# Substitutions at a nanobody interface with a YgiT-type zinc finger protein

A lone tryptophan, set in a helix, marks the binding site on the target, a YgiT-type zinc finger protein from Gemmatimonadota. The site extends onto strands bearing aromatic and charged side chains, and the binder is a 125-residue nanobody. All structures and effects on binding are computed rather than measured.

Target sequence, possibly a single domain: MADEREDRLVQSLVTYSVEYGGQIVFVENVPARVDPETGERFYSPETVEQIQSIVWSGRQPDRMAQTPVFQFAA

Starting nanobody: QVQLQESGGGLVQPGGSLRLSCAASGFTPFIQIVGWFRQAPGKEREFVAASDLKSGITNYADSVKGRFTISTDNAKNTVYLQMNSLNSGDTAVYYCAAGIDTEGGFRSPRGYVYWGQGTQVTVSS

Predicted starting complex, target first:
Amino acid sequence: MADEREDRLVQSLVTYSVEYGGQIVFVENVPARVDPETGERFYSPETVEQIQSIVWSGRQPDRMAQTPVFQFAA
Amino acid sequence: QVQLQESGGGLVQPGGSLRLSCAASGFTPFIQIVGWFRQAPGKEREFVAASDLKSGITNYADSVKGRFTISTDNAKNTVYLQMNSLNSGDTAVYYCAAGIDTEGGFRSPRGYVYWGQGTQVTVSS
Repeated sequence: MADEREDRLVQSLVTYSVEYGGQIVFVENVPARVDPETGERFYSPETVEQIQSIVWSGRQPDRMAQTPVFQFAA
Repeated sequence: QVQLQESGGGLVQPGGSLRLSCAASGFTPFIQIVGWFRQAPGKEREFVAASDLKSGITNYADSVKGRFTISTDNAKNTVYLQMNSLNSGDTAVYYCAAGIDTEGGFRSPRGYVYWGQGTQVTVSS
């Protein structure tokens, strides 16, 4: 069962996002295996630890992003 | 270092109900999806239910749809599984799981990075 799905997974670089410290934080170029039919992503245990280490480290980000924010209005 | 602990398992009669709880401790802000899996003796671990914590959208295995309800209490860092109309096919060890990406494969155990130790549910007449 799992081996059949694993055969179609493609190694890719993805952008991970998470809400942390009241902000949306991005980690770019994260290695993942991706199901090209569903878009589902699978990370190795090592990659998971690296994502968490990067976000939790308190280091300065490589850049800041801005995003528009809208209020829902009638 | 997230720790998950299930509780609420036990012995129940067919047609009965049980509510499982999964308490999360440690640094939980990275958790974006939660799920329940189960494993009967001699079988592989199978998907039961999942909740996307960002959107609130839930998903269920066909075998439990309409009988089981996943829910969360963010103030308590707890996820629940309400199980109604239980039958012998529901006998299994139930595992709580958590993942760090809402776009991960939520029906596969590989989409989850943290796991509880499991709680036994036994349905017997």

Numbering is sequential along each chain and follows no antibody scheme. Initially, the binder's CDR1 lies against target Y20 and W56, while CDR3 meets target Y16, R41, F42, Y43 and V48. Each variant is built on and compared with the current lead, at first the starting design.

## 1. F30M+G104R

Binder F30, in CDR1, rests against target Y20, Q52, V55 and W56, while G104, in CDR3, grazes target E40 and R41. For this variant, the predicted strength of binding shrinks, and the starting design stays. No reliable pose emerges, so the lost ring and the added charge both remain plausible causes.

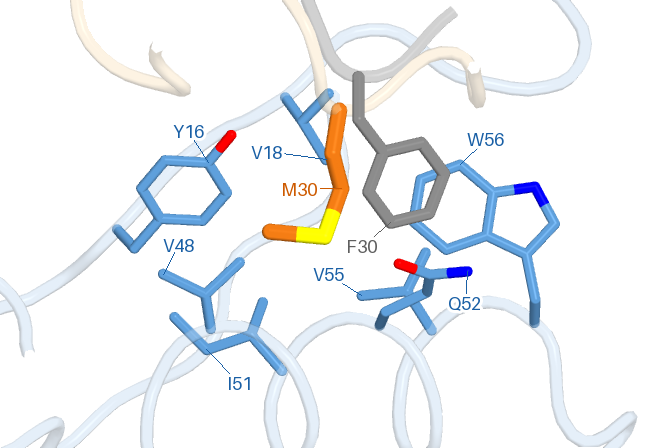
F30M beside target Q52, V55 and W56, with the old side chain gray, the new one orange and target residues blue. Dashes in these pictures mark polar contacts in a single prediction; the description keeps to bonds found in a majority of the models.

## 2. F27M+G104V

Binder F27, in CDR1, contacts target Y20 and W56, whereas G104 hardly reaches the target. The computed effect on binding is favorable, and the variant becomes the current lead. M27 keeps the contact with target W56, and V104 meets target Y43. Binder G105 gains a backbone hydrogen bond with target R41, and binder S108 reaches target F42. Valine may settle CDR3 along this strand, although neither substitution is tested alone.

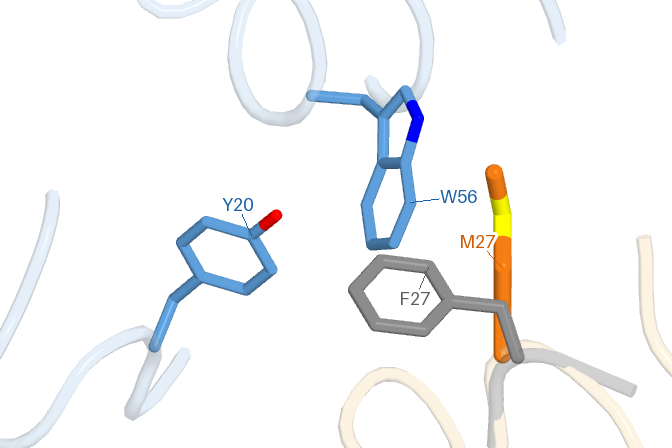
F27M beside target Y20 and W56.

## 3. G105L+V113Y

In CDR3, G105 bonds to the backbone of target R41, and V113 touches target V48. After these substitutions, the binder is expected to lose affinity relative to the current lead, which is retained. The complex cannot be modelled confidently, but either larger side chain could crowd the interface.

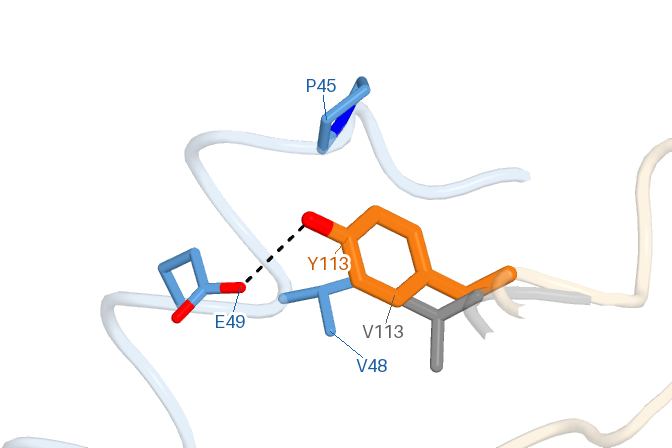
V113Y beside target P45, V48 and E49.

## 4. F30A+Y114E

Binder F30 covers the patch around target V55 and W56, and Y114, in CDR3, hydrogen-bonds to target Q52. Once both are replaced, the nanobody is predicted to be a far weaker binder, and the pair is dropped. Its placement is uncertain; removing two aromatic rings probably strips support from the target helix.

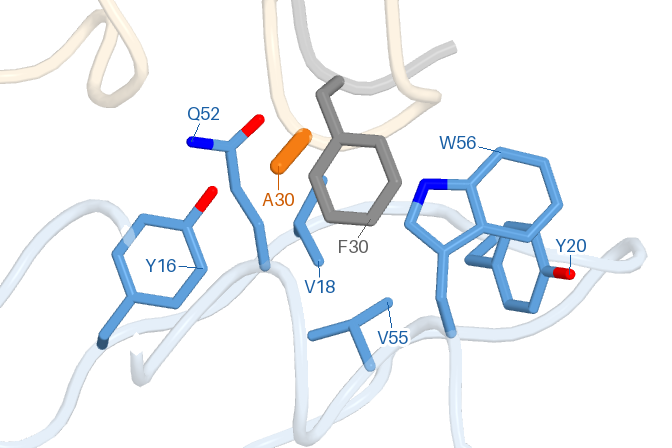
F30A beside target Y20, Q52, V55 and W56.

## 5. M27I+R110M

Binder M27 touches target W56. In CDR3, R110 forms a salt bridge with target E6 and lies against target F42, near the like charge of target R33. The pair has a roughly neutral influence on predicted binding and is not adopted. I27 and M110 preserve the respective aromatic contacts. Losing the salt bridge may be offset by relief from repulsion.

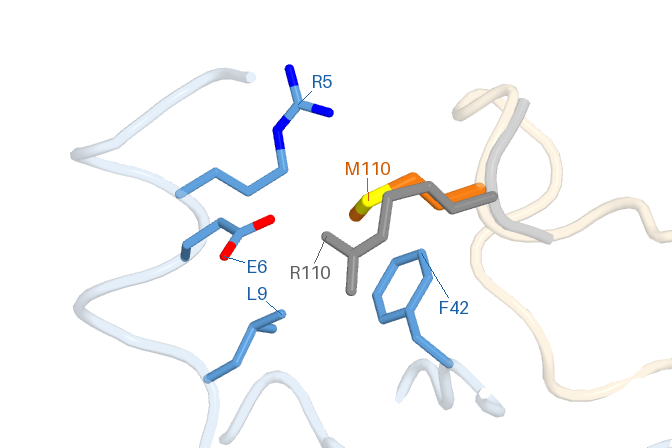
R110M beside target R5, E6, L9 and F42.

## 6. D101N+V104Y

In CDR3, D101 forms a salt bridge with target R41, hydrogen-bonds to target Y43 and touches target Y16. Binder V104 also contacts target Y43. Introduced together, the substitutions are a large setback for predicted binding and are discarded. No dependable pose results. Asparagine cannot form the salt bridge, and tyrosine may be too bulky.

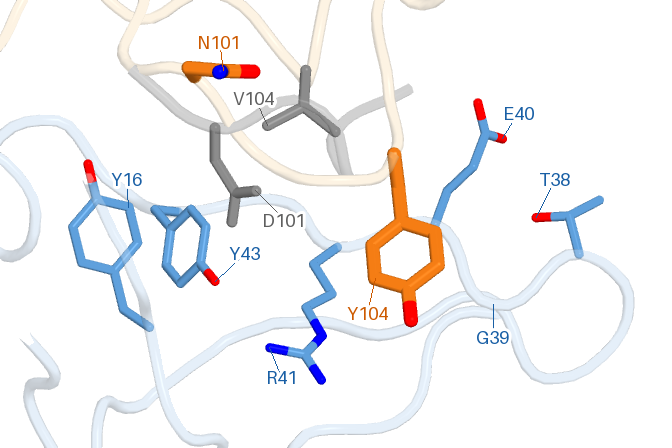
D101N+V104Y beside target Y16, E40, R41 and Y43.

## 7. F30Y+R110Y

Binder F30 sits against the helix bearing target W56, and R110 engages target E6 and F42. For this variant, the modelled strength of binding shrinks sharply, leaving the current lead in place. The new contacts are unresolved. Burying a hydroxyl at position 30 could be costly, though a rigid ring at 110 may also fit poorly.

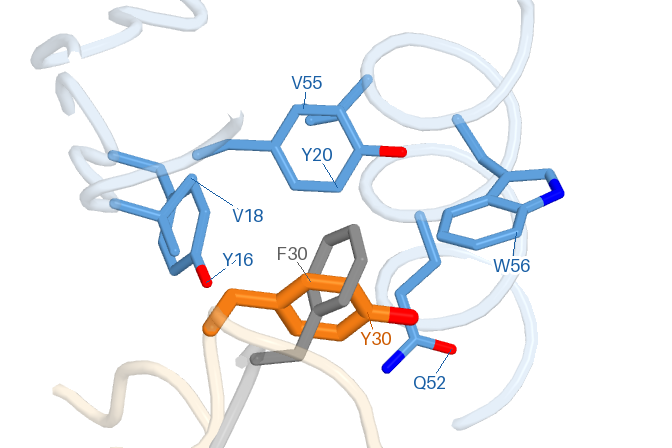
F30Y laid onto the earlier design's pose, beside target Y20, Q52, V55 and W56.

## 8. G105A+Y114D

Binder G105 and Y114 hydrogen-bond to target R41 and Q52, respectively. The computed verdict on binding is unfavorable, and neither substitution is kept. A105 touches target E40 and F42 but lacks the backbone bond, D114 makes no lasting contact, and binder S108 leaves target F42. The added packing apparently fails to repay the lost hydrogen bonds.

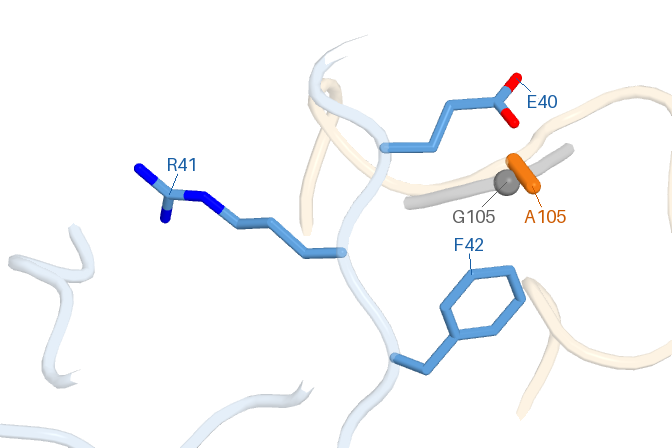
G105A beside target E40, R41 and F42.

## 9. D52N+E103K

Binder D52, in CDR2, has no stable target contact, while E103, in CDR3, lies against target R41 and pairs with its backbone. After these substitutions, the binder shows a predicted gain in affinity and becomes the current lead. N52 remains unengaged, and K103 keeps both interactions despite bringing a positive charge near the arginine. These contacts do not explain the gain.

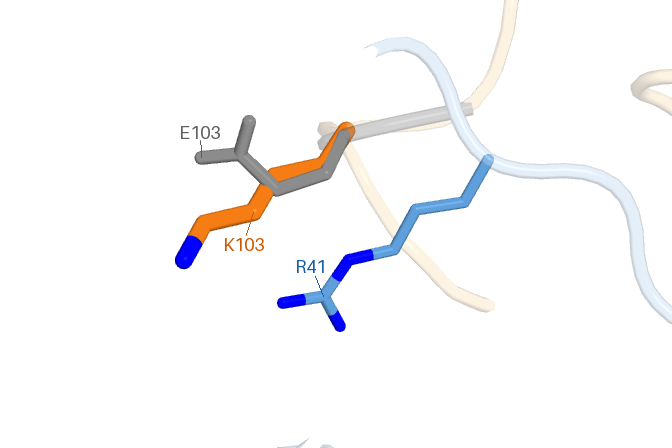
E103K beside target R41.

## 10. G111N+Y114H

In CDR3, G111 brushes target F42, and Y114 bonds to target Q52. Once the pair is introduced, the nanobody is expected to bind far more weakly, so the current lead stands. No convincing pose is found. Position 111 may have little room for a side chain, and histidine may not reproduce the reach of tyrosine.

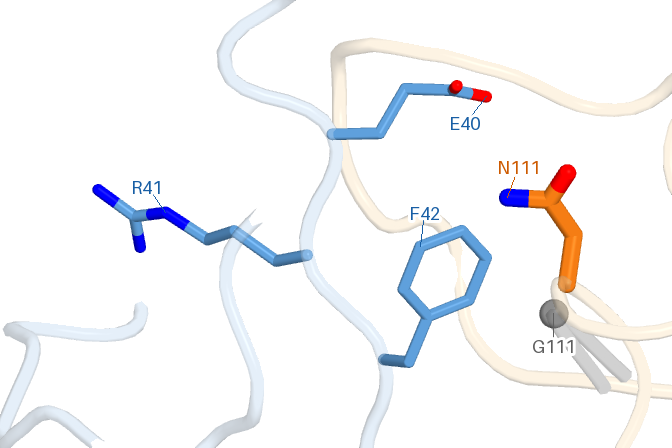
G111N beside target E40, R41 and F42.

## 11. P29I+S108F

Binder P29, in CDR1, only skims target V18, E19, Y20 and W56, while S108, in CDR3, touches target F42. The pair favors predicted binding and is carried forward. I29 now nestles against target Y20 and W56, and F108 contacts target F42, although binder M27 and F30 lose target Q52 and Y20, respectively. Better hydrophobic coverage by either new side chain may account for the gain.

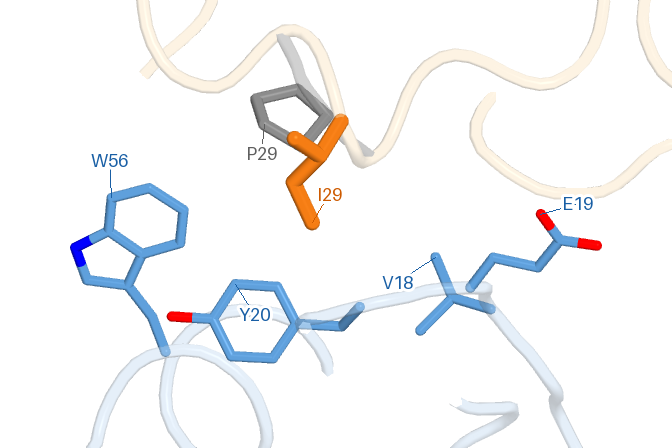
P29I beside target V18, E19, Y20 and W56.

## 12. V104A+G105L

Binder V104 leans on target Y43, and G105 pairs with the backbone of target R41. These substitutions are a major setback for modelled binding and are not retained. L105 keeps the backbone bond and touches target E40, but A104 no longer reaches target Y43. Binder I100 and F108 also lose target I51 and F42, respectively, suggesting that the disturbance spreads along CDR3.

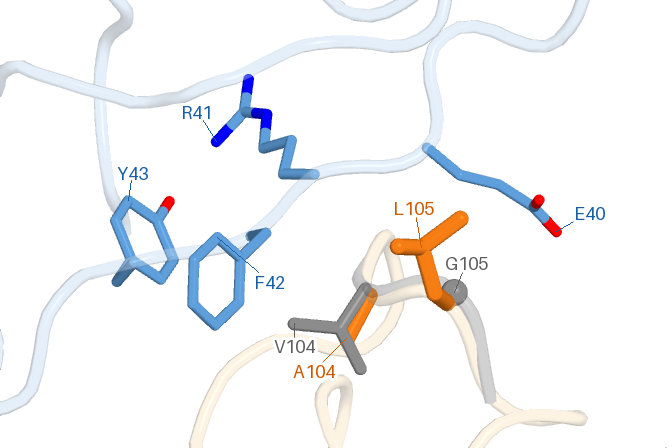
V104A+G105L beside target E40, R41, F42 and Y43.

## 13. K54N+Y114S

Binder K54, in CDR2, makes marginal contact with target S17, and Y114 bonds to target Q52. For this variant, predicted binding strength falls steeply, and the current lead is unchanged. Neither new residue holds a target contact, and binder F30 loses target V18. Loss of the tyrosine seems the likelier cause, although K54N may contribute.

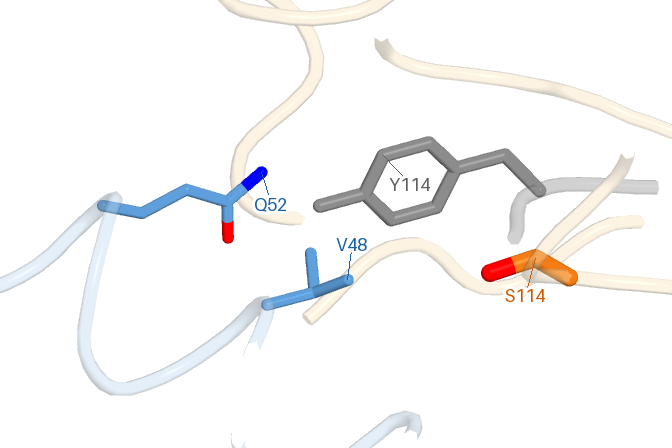
Y114S beside target V48 and Q52.

## 14. I29V+G105L

Binder I29 spans target Y20 and W56, while G105 bonds to target R41. The computed effect on binding is strongly unfavorable, and the variant is set aside. V29 retains only target Y20, and L105 bonds to target E40 instead. Binder I100, V104 and F108 all lose packing contacts. Leucine again appears to displace CDR3, and the shorter valine may add to the loss.

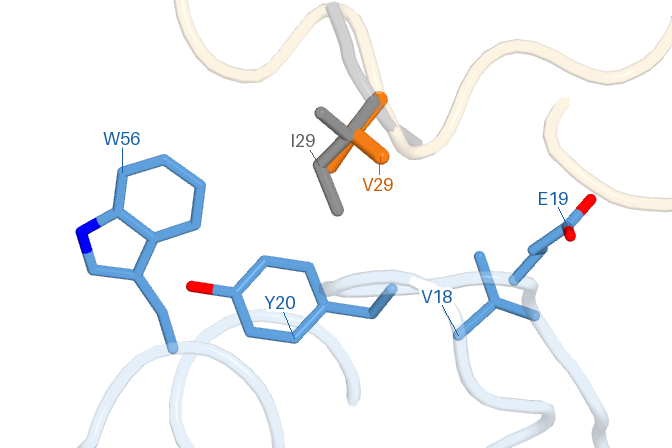
I29V beside target V18, E19, Y20 and W56.

## 15. G99A+F108S

Binder G99, at the start of CDR3, has no persistent target contact, and F108 rests on target F42. After these substitutions, the binder is expected to gain affinity, and it becomes the current lead. A99 also stays off the target, and the restored S108 scarcely meets target F42. Binder V113 gains target P45, and Y114 settles against target V48 and Q52, though binder Q32 loses its hydrogen bond to target Y16. Alanine may help indirectly by steadying the base of the loop, and the ring at 108 appears dispensable.

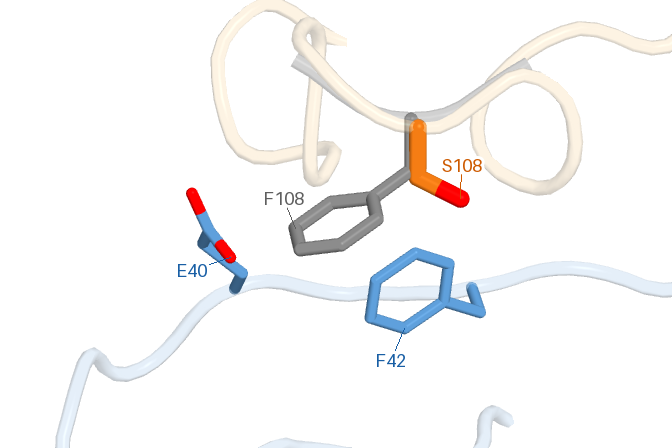
F108S beside target E40 and F42.

## 16. D101R+F106I

Binder D101 engages target Y16, R41 and Y43, while F106, also in CDR3, lightly touches target E40. Once both are substituted, the nanobody is modelled as a much weaker binder, and the pair is rejected. No trustworthy pose is available, but reversing the charge beside target R41 probably turns attraction into repulsion.

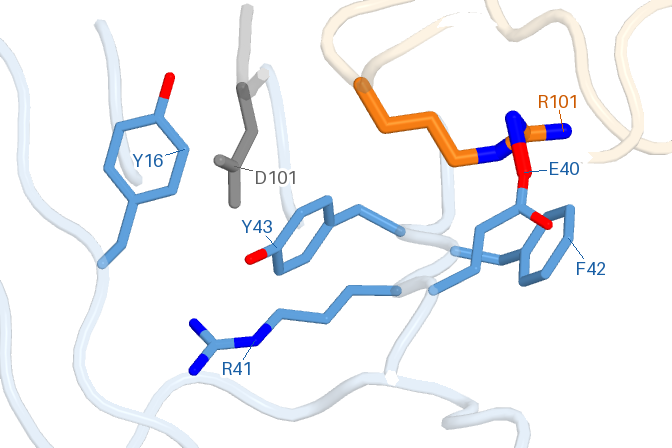
D101R beside target Y16, R41 and Y43.

## 17. I100L+G111A

Binder I100 contacts target Y16, V48 and I51, its backbone bonding to that tyrosine, and G111 grazes target F42. The pair strongly disfavors predicted binding and is not kept. L100 preserves the contacts of isoleucine, and binder A111 and S108 press against target F42. However, binder V113 and Y114 lose target P45 and V48, respectively. A small change of shape may pull the end of CDR3 off the helix.

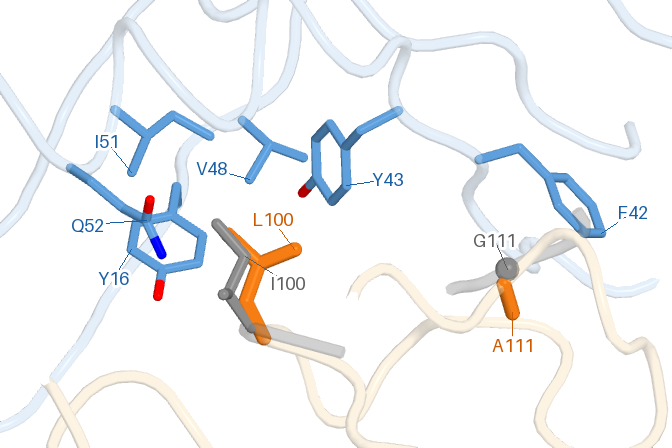
I100L+G111A beside target Y16, F42, V48 and I51.

## 18. F30S+V104Y

Binder F30 now contacts target V18, Q52, V55 and W56, and V104 touches target Y43. Introduced into this binder, the substitutions are a severe setback for predicted binding and are discarded. The pose is uncertain. Serine probably leaves the hydrophobic patch uncovered, while tyrosine may again overfill position 104.

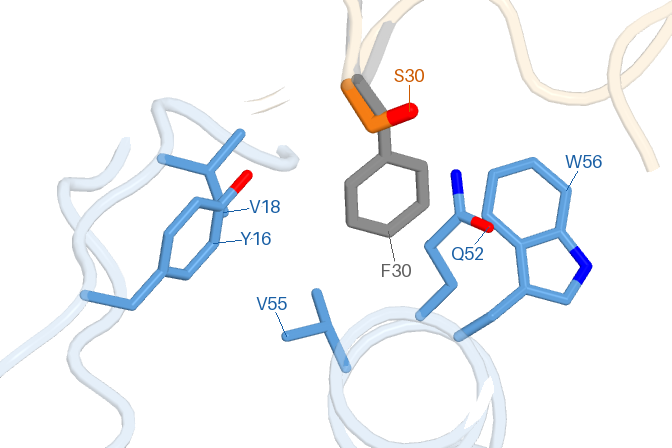
F30S laid onto the earlier design's pose, beside target V18, Q52, V55 and W56.

## The final design and the target's preferences

The best design is variant 15, which carries F27M+P29I+D52N+G99A+E103K+G104V and is predicted to bind far better than the starting nanobody.

Final sequence: QVQLQESGGGLVQPGGSLRLSCAASGMTIFIQIVGWFRQAPGKEREFVAASNLKSGITNYADSVKGRFTISTDNAKNTVYLQMNSLNSGDTAVYYCAAAIDTKVGFRSPRGYVYWGQGTQVTVSS

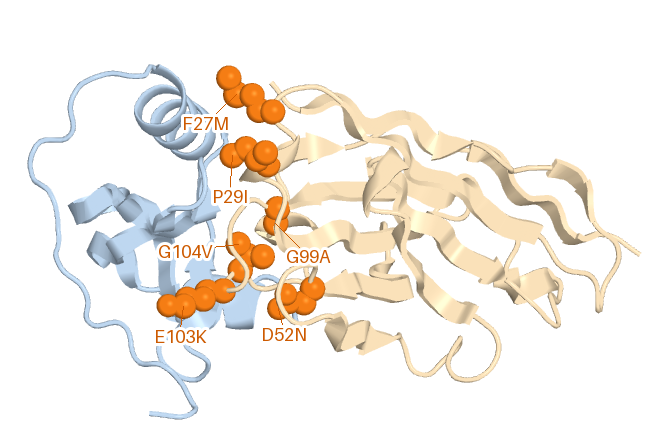
The final complex, with the target pale blue, the binder pale orange and side chains that differ from the start as orange spheres.

Because substitutions come in pairs, preferences at single positions are inferences. In CDR1, the predictions favor hydrophobic side chains around target W56: methionine or perhaps isoleucine at 27, isoleucine at 29 and phenylalanine at 30.

In CDR3, they favor I100 against target Y16, V48 and I51, an acidic D101 opposite target R41, and a compact V104 on target Y43. Binder positions 103 and 105 hold target R41 through their backbones, with lysine accepted at the first and glycine preferred at the second. Binder V113 and Y114 cover the target helix, possibly aided by A99, while position 110 can contact target F42 with arginine or methionine.

The changes to avoid are replacement of binder F30, D101 or Y114, very large residues at 104, and added side chains at G105 or G111. Every variant containing one of these is predicted to bind more weakly.